Scientist: The target is the regulatory protein GemA from Bacillota: MAKISKGQNAKIWAMARQLDLDSDLLHEFVYNYTGEKSIAALSRSQAAKVIDVMESRLGSRPANRVSKKQLWKIRQLARQLGWDDNPKRLQGFVKKYGGVDKPEWLSPAQAWKVIEGLKKLAERTENGG

The starting minibinder is: GKTFKITVEFDYDPNGNGPEETIEEGIARWDEKDKMYKIVIKRANGELFEMSLSKDLKDIEKLKEYIARFVKPTYALLFNIDLVDVTVELIEQ

Structure prediction before any mutation:
Amino acid sequence: MAKISKGQNAKIWAMARQLDLDSDLLHEFVYNYTGEKSIAALSRSQAAKVIDVMESRLGSRPANRVSKKQLWKIRQLARQLGWDDNPKRLQGFVKKYGGVDKPEWLSPAQAWKVIEGLKKLAERTENGG
Amino acid sequence: GKTFKITVEFDYDPNGNGPEETIEEGIARWDEKDKMYKIVIKRANGELFEMSLSKDLKDIEKLKEYIARFVKPTYALLFNIDLVDVTVELIEQ
Repeated sequence: MAKISKGQNAKIWAMARQLDLDSDLLHEFVYNYTGEKSIAALSRSQAAKVIDVMESRLGSRPANRVSKKQLWKIRQLARQLGWDDNPKRLQGFVKKYGGVDKPEWLSPAQAWKVIEGLKKLAERTENGG
Repeated sequence: GKTFKITVEFDYDPNGNGPEETIEEGIARWDEKDKMYKIVIKRANGELFEMSLSKDLKDIEKLKEYIARFVKPTYALLFNIDLVDVTVELIEQ
């Protein structure tokens, strides 16, 4: 039985980094996609299928820029927090958690982090009044 | 175990008229027999999307985060969909 090659293994991990998958999430995905609990246990055929789906996603990703929908969600959450009167609050938050000076310059991954942070802050503010 | 409601939000352009907001909903429920969270999301096309999540965390907020962190890349990999938002809320236990 042909097992995963060293080249396939290295490629899966390299692509996981490009897709921002940590070890736990990569293993969860591989389990759901192949039924195998470890990457080392993959057959060569299973590893090829995992590689194919990861390559397909990497090749089809849009430009590395926040979407209009993500931007709208960021602005909605800022409004919910009452930051309409202080736009520098949002700018500071975006810089701290997104690494850029404007929400429009976020990557999709950075925008995800900003949205999650804003949701947590909005949840605390709602409970606190 | 716990039971969670999952809501995902994304844009896609099903009719060529411009992107439209799409919301899909599902449940994550602890399966005591298999010792896993079983996730079922009803897709907008009517199909059920099923997943199993092996990690169980005692901290409810960390578990909610982990479920969201799992669902997002799974949609990207399997459906080429970048989720705008994932919400995970404890239903009752």

Every structure and every effect on binding discussed here comes from computation rather than experiment.

Scientist: What does S52Y do, in the binder's fourth strand?

Colleague: Predicted affinity falls. Serine makes a backbone hydrogen bond with target N32, and tyrosine keeps it without adding anything from its ring. The contacts don't explain the loss. The starting design remains the reference, our best so far.

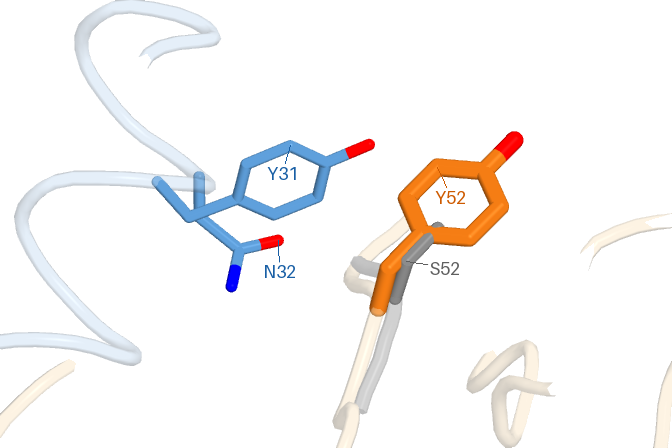
S52Y beside target Y31 and N32, with the old side chain in gray, the new one in orange and target residues in blue. The close-ups each come from a single predicted structure, whose polar contacts are dashed; a bond that most other predictions lack is treated as absent in the text.

Scientist: What about A76F/F79L, both in the binder's helix?

Colleague: The pair is predicted to be helpful and becomes the reference. Alanine 76 rests against target R57, whereas phenylalanine also reaches R61 and makes a backbone hydrogen bond with R57. An aromatic ring can lie along arginine's long chain and flat charged end, which may suit this patch. F79 has no steady contact, and leucine only grazes R57. Elsewhere, binder E9 gains a salt bridge with target K73 and binder E21 meets target W72, while binder Y66 loses target E28. Neither replacement can take the credit alone.

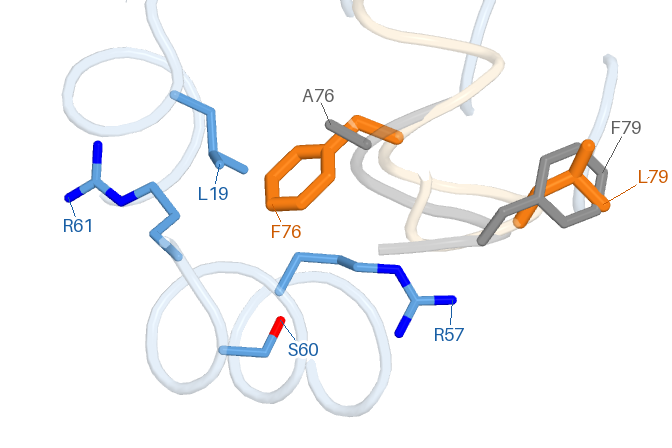
A76F/F79L with target L19, R57, S60 and R61.

Scientist: How does T22A fare, in the second strand?

Colleague: It is predicted to be harmless. Threonine only brushes target K69, and the smaller alanine makes no lasting contact, so there is probably little to lose. The reference stays.

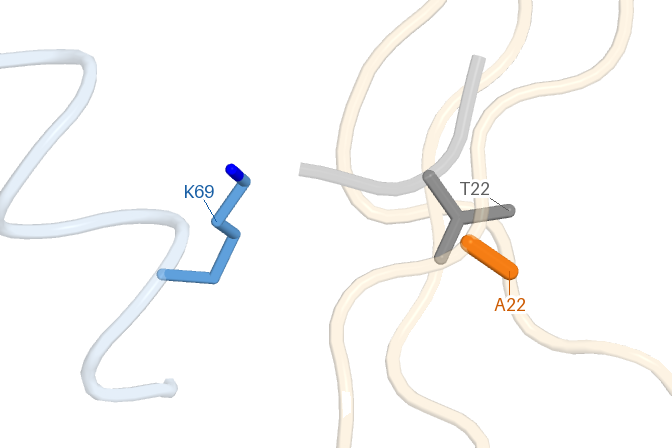
T22A beside target K69.

Scientist: And E21H, one position earlier?

Colleague: Predicted affinity holds about level. Glutamate lies against target W72, but histidine finds no steady partner. The binder shifts, also losing the salt bridge from its E9 to target K73, which suggests these contacts are dispensable. We keep E21.

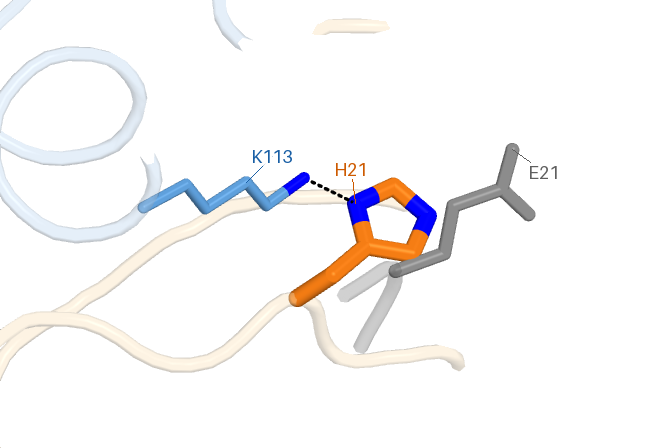
E21H with target K113, the old binder superimposed on the new pose.

Scientist: The next step is V86I, in the fifth strand.

Colleague: The calculation is indifferent to it. Both branched hydrophobic side chains sit against target W112, though a backbone hydrogen bond to target K119 disappears. The extra carbon brings no apparent benefit, and valine stays.

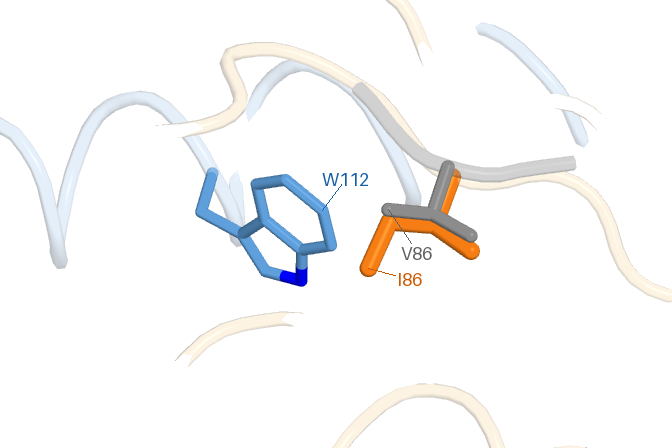
V86I beside target W112.

Scientist: What happens with F76H/L83F, in the helix and the following loop?

Colleague: Predicted affinity hardly moves. Histidine keeps the packing and backbone hydrogen bond with target R57 but lets go of R61. As the binder shifts, position 83 trades a light touch on target W112 for one on N64. Another flat ring may be adequate at 76, though the second replacement clouds that reading. Neither is kept.

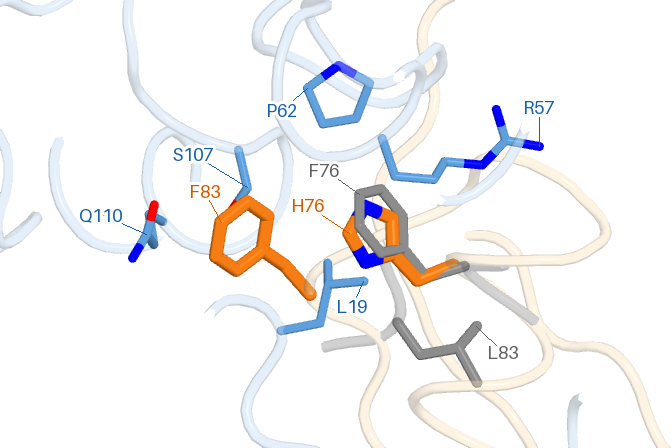
F76H/L83F with target L19, R57, P62, S107 and Q110, the old binder superimposed on the new pose.

Scientist: And R69K/K72I, both in the helix?

Colleague: Predicted affinity falls sharply. Binder R69 forms a salt bridge with target D22 and leans on L25. Lysine keeps the charge but loses the bridge and scarcely reaches L25, perhaps because it lacks arginine's length and broad hydrogen-bonding tip. Isoleucine at 72 still meets target W112, as lysine does, but removes a positive charge. Either replacement could be responsible, and both are dropped.

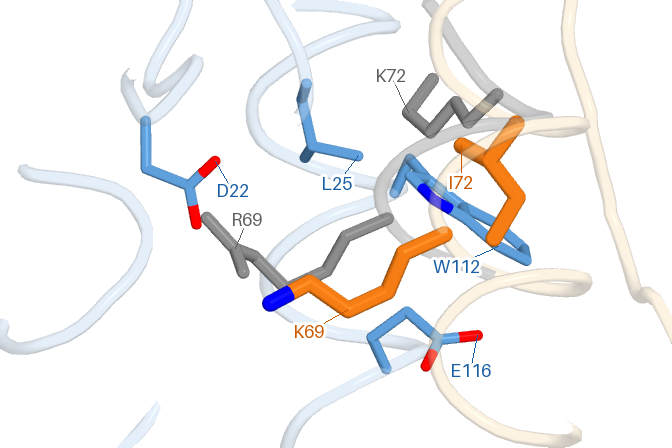
R69K/K72I with target D22, L25, W112 and E116.

Scientist: What comes of F10L/P19K, in the first strand and the loop after it?

Colleague: Together they are predicted to be harmless. Leucine skims target K69 as phenylalanine does, and lysine takes over proline's place against target W72. Binder E9 gains a salt bridge with target K69 and binder D11 a hydrogen bond to S67, yet these new polar contacts bring no net gain. The reference is unchanged.

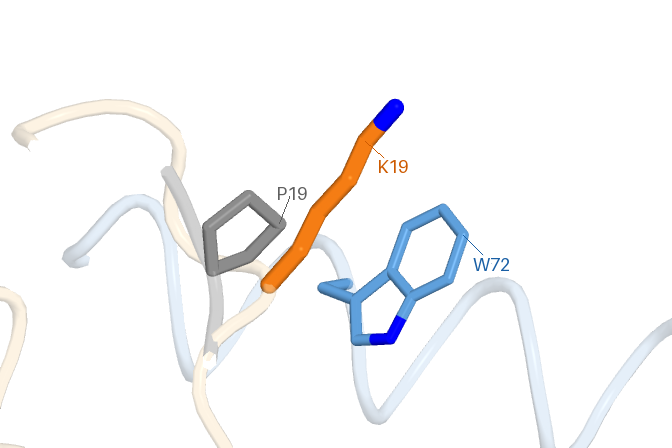
P19K beside target W72.

Scientist: How about V84S, in the fifth strand?

Colleague: There is no clear change in predicted affinity. Valine sits against target K69 and Q70, while the small, polar serine keeps only a faint contact with K69. Salt bridges from binder E9 and D85 to target K73 also go, so this patch seems to contribute little. V84 is retained.

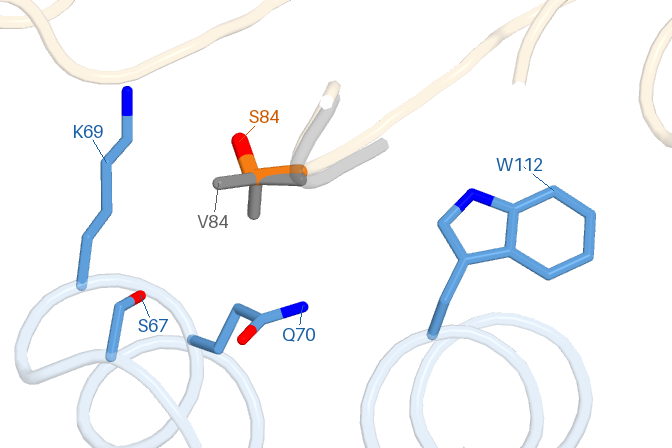
V84S with target S67, K69, Q70 and W112.

Scientist: Back in the second strand, what does E21Y do?

Colleague: The calculation neither favors nor disfavors it. Tyrosine lies against target K69 where glutamate meets W72. With histidine also tolerated, this position appears to need neither a negative charge nor a particular partner. The reference stands.

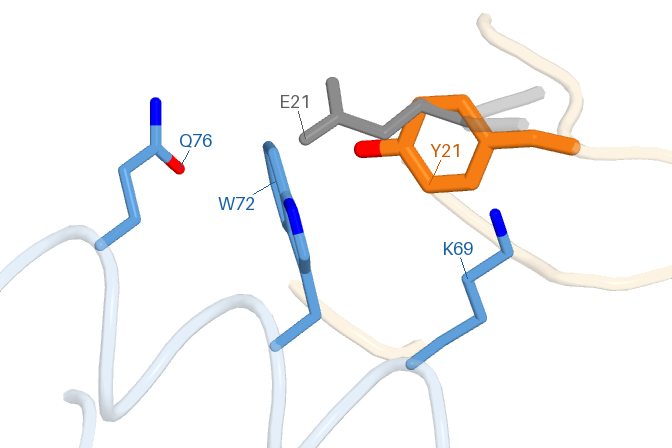
E21Y with target K69, W72 and Q76.

Scientist: Next comes P19M/F76A, in the early loop and the helix.

Colleague: That pair is strongly disfavored by the calculation and is discarded. Methionine loses proline's contact with target W72. Alanine still touches target R57 but gives up R61 and the backbone hydrogen bond, and binder L77 loses its own backbone bond to R57. Since position 19 accepts lysine in another pair, I suspect the missing ring at 76, but this step doesn't isolate it.

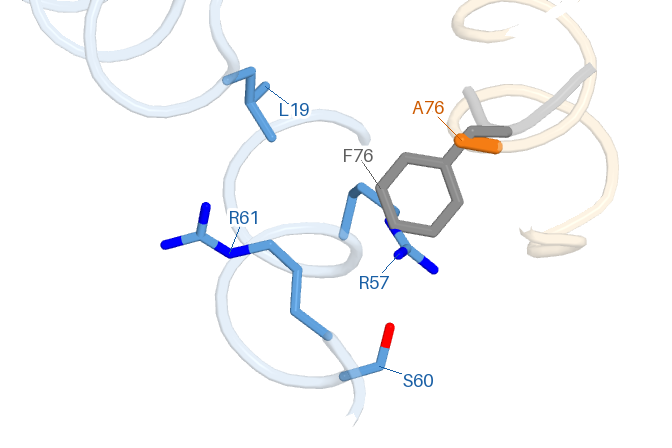
F76A with target L19, R57, S60 and R61.

Scientist: What about M51L/L77K, in the fourth strand and the helix?

Colleague: It is predicted to be very harmful, and the binder has no reliable placement, so new contacts can't be read. In the reference, M51 only grazes target N32, whereas L77 nestles against target F29 and R57. Putting lysine's charge between an aromatic ring and another positive residue is a plausible cause, though M51L may contribute. Neither goes forward.

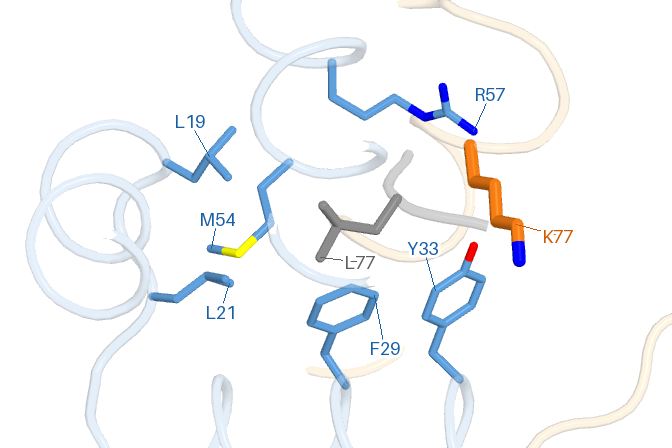
L77K superimposed on the earlier pose, with target L19, L21, F29, Y33, M54 and R57.

Scientist: And M36L/V84I, in the third and fifth strands?

Colleague: Predicted affinity is essentially unchanged. The shorter leucine loosens methionine's contact with target Y31, while isoleucine meets target K69 and Q70 just as valine does. Both preserve hydrophobic character, which may be why so little happens. We stay with the reference.

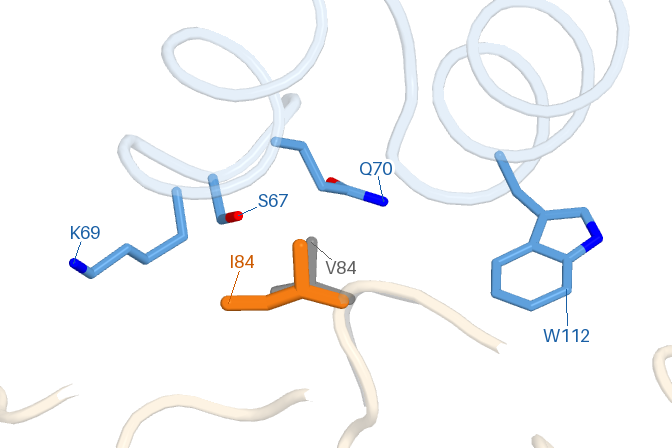
V84I with target S67, K69, Q70 and W112.

Scientist: What does S54L do, in the loop after the fourth strand?

Colleague: Predicted affinity rises, making this the new reference. Serine hydrogen-bonds to target E28 through both side chain and backbone. Leucine keeps the backbone bond and settles among target H27, E28, Y31 and K37. Binder Y66 also regains its packing and hydrogen bond with E28. Covering the rings and the carbon stretches of those charged side chains seems worth more than serine's hydroxyl.

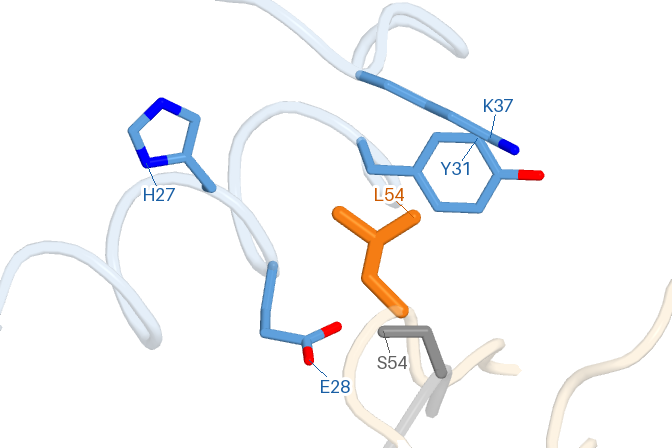
S54L with target H27, E28, Y31 and K37.

Scientist: How does K72E fare, in the helix?

Colleague: Predicted affinity falls steeply, so lysine stays. It lies against target W112, whereas glutamate has no steady contact, and binder L54 and L77 lose target H27 and L21, respectively. A tryptophan face suits a long, positive side chain better than a carboxylate. Isoleucine keeps the W112 contact in the earlier disfavored pair, so the charge may matter as well as the packing.

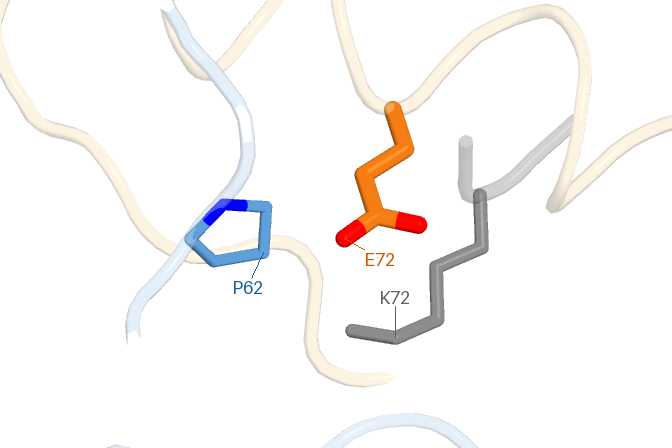
K72E with target P62, the old binder superimposed on the new pose.

Scientist: What does S52Y do on this reference?

Colleague: Here it is predicted to be harmless, though it isn't kept. Tyrosine preserves serine's contact with target Y31 and backbone bond to N32, and adds packing on N32. Meanwhile, binder L54 loses target H27 and binder F76 loses R61, which may offset that. The same replacement is disfavored in the starting design, so its effect evidently depends on the surroundings.

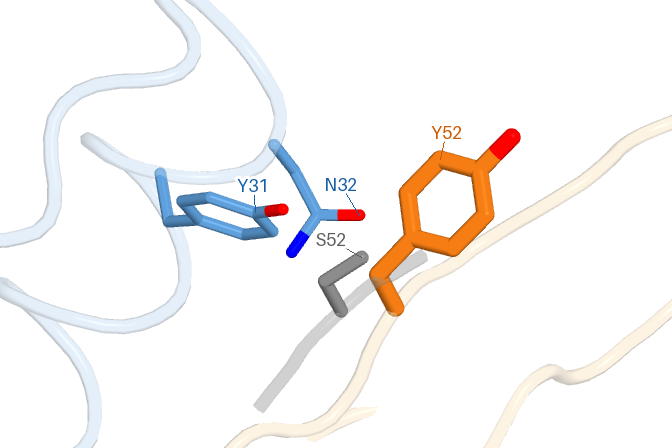
S52Y beside target Y31 and N32.

Scientist: And F76L/L79F, in the helix?

Colleague: The calculation disfavors the pair, and the reference holds. Leucine at 76 retains the backbone hydrogen bond to target R57 but loses the ring's packing on R57 and R61. Either residue at 79 only brushes R57. This again suggests that a flat ring suits the arginines, although restoring F79 may share the blame.

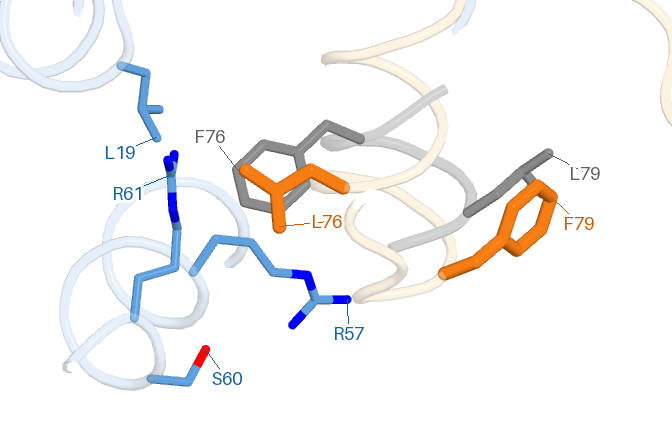
F76L/L79F with target L19, R57, S60 and R61.

Scientist: What about P19L, in the early loop?

Colleague: Predicted affinity stays about the same. In this reference proline has no steady contact with the target, and leucine makes none either, so its hydrophobic surface appears to go unused. Proline remains.

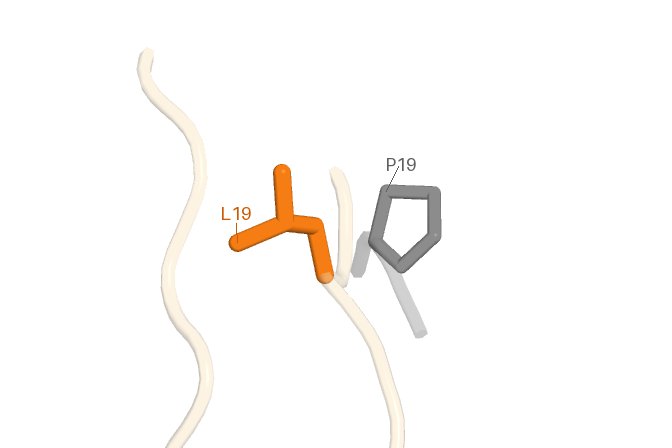
P19L, with the old binder superimposed on the new pose and no target residue close enough to draw.

Scientist: Which design comes out best overall?

Colleague: The one carrying S54L/A76F/F79L, with a confidently modelled interface and predicted affinity far above the start: GKTFKITVEFDYDPNGNGPEETIEEGIARWDEKDKMYKIVIKRANGELFEMSLLKDLKDIEKLKEYIARFVKPTYFLLLNIDLVDVTVELIEQ

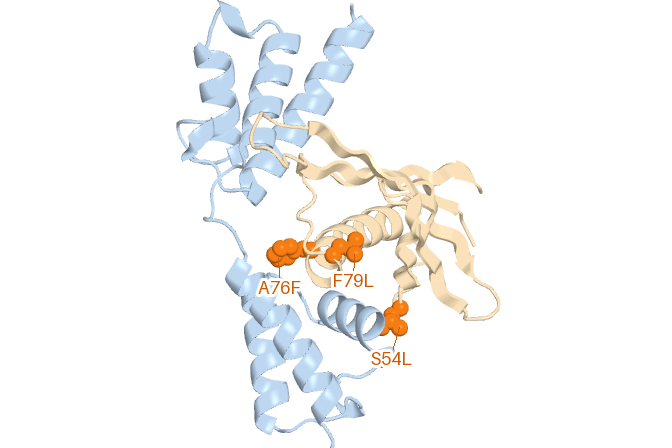
The final complex, with the target in pale blue, the binder in pale orange and side chains that differ from the start as orange spheres.

Scientist: So what does this target want from a binder?

Colleague: The predictions favor leucine at binder 54, covering target H27, E28, Y31 and K37, and lysine at 72 against target W112. Backbone hydrogen bonds from binder 52, 54 and 55 to target N32 and E28 accompany these in the model.

With less certainty, because the evidence comes from paired replacements, they favor a flat ring at binder 76 against target R57 and R61, a hydrophobic residue at 77 beside target F29, and arginine at 69 for target D22. Binder Y66, F70 and L78 also line the interface, but no step tests them.

The predictions argue against glutamate at binder 72 and, more tentatively, against lysine at 69 or 77 and alanine or leucine at 76. Tyrosine at 52 is neutral at best. Binder positions 19, 21, 22, 84 and 86 tolerate some variation, but show no predicted gain from it.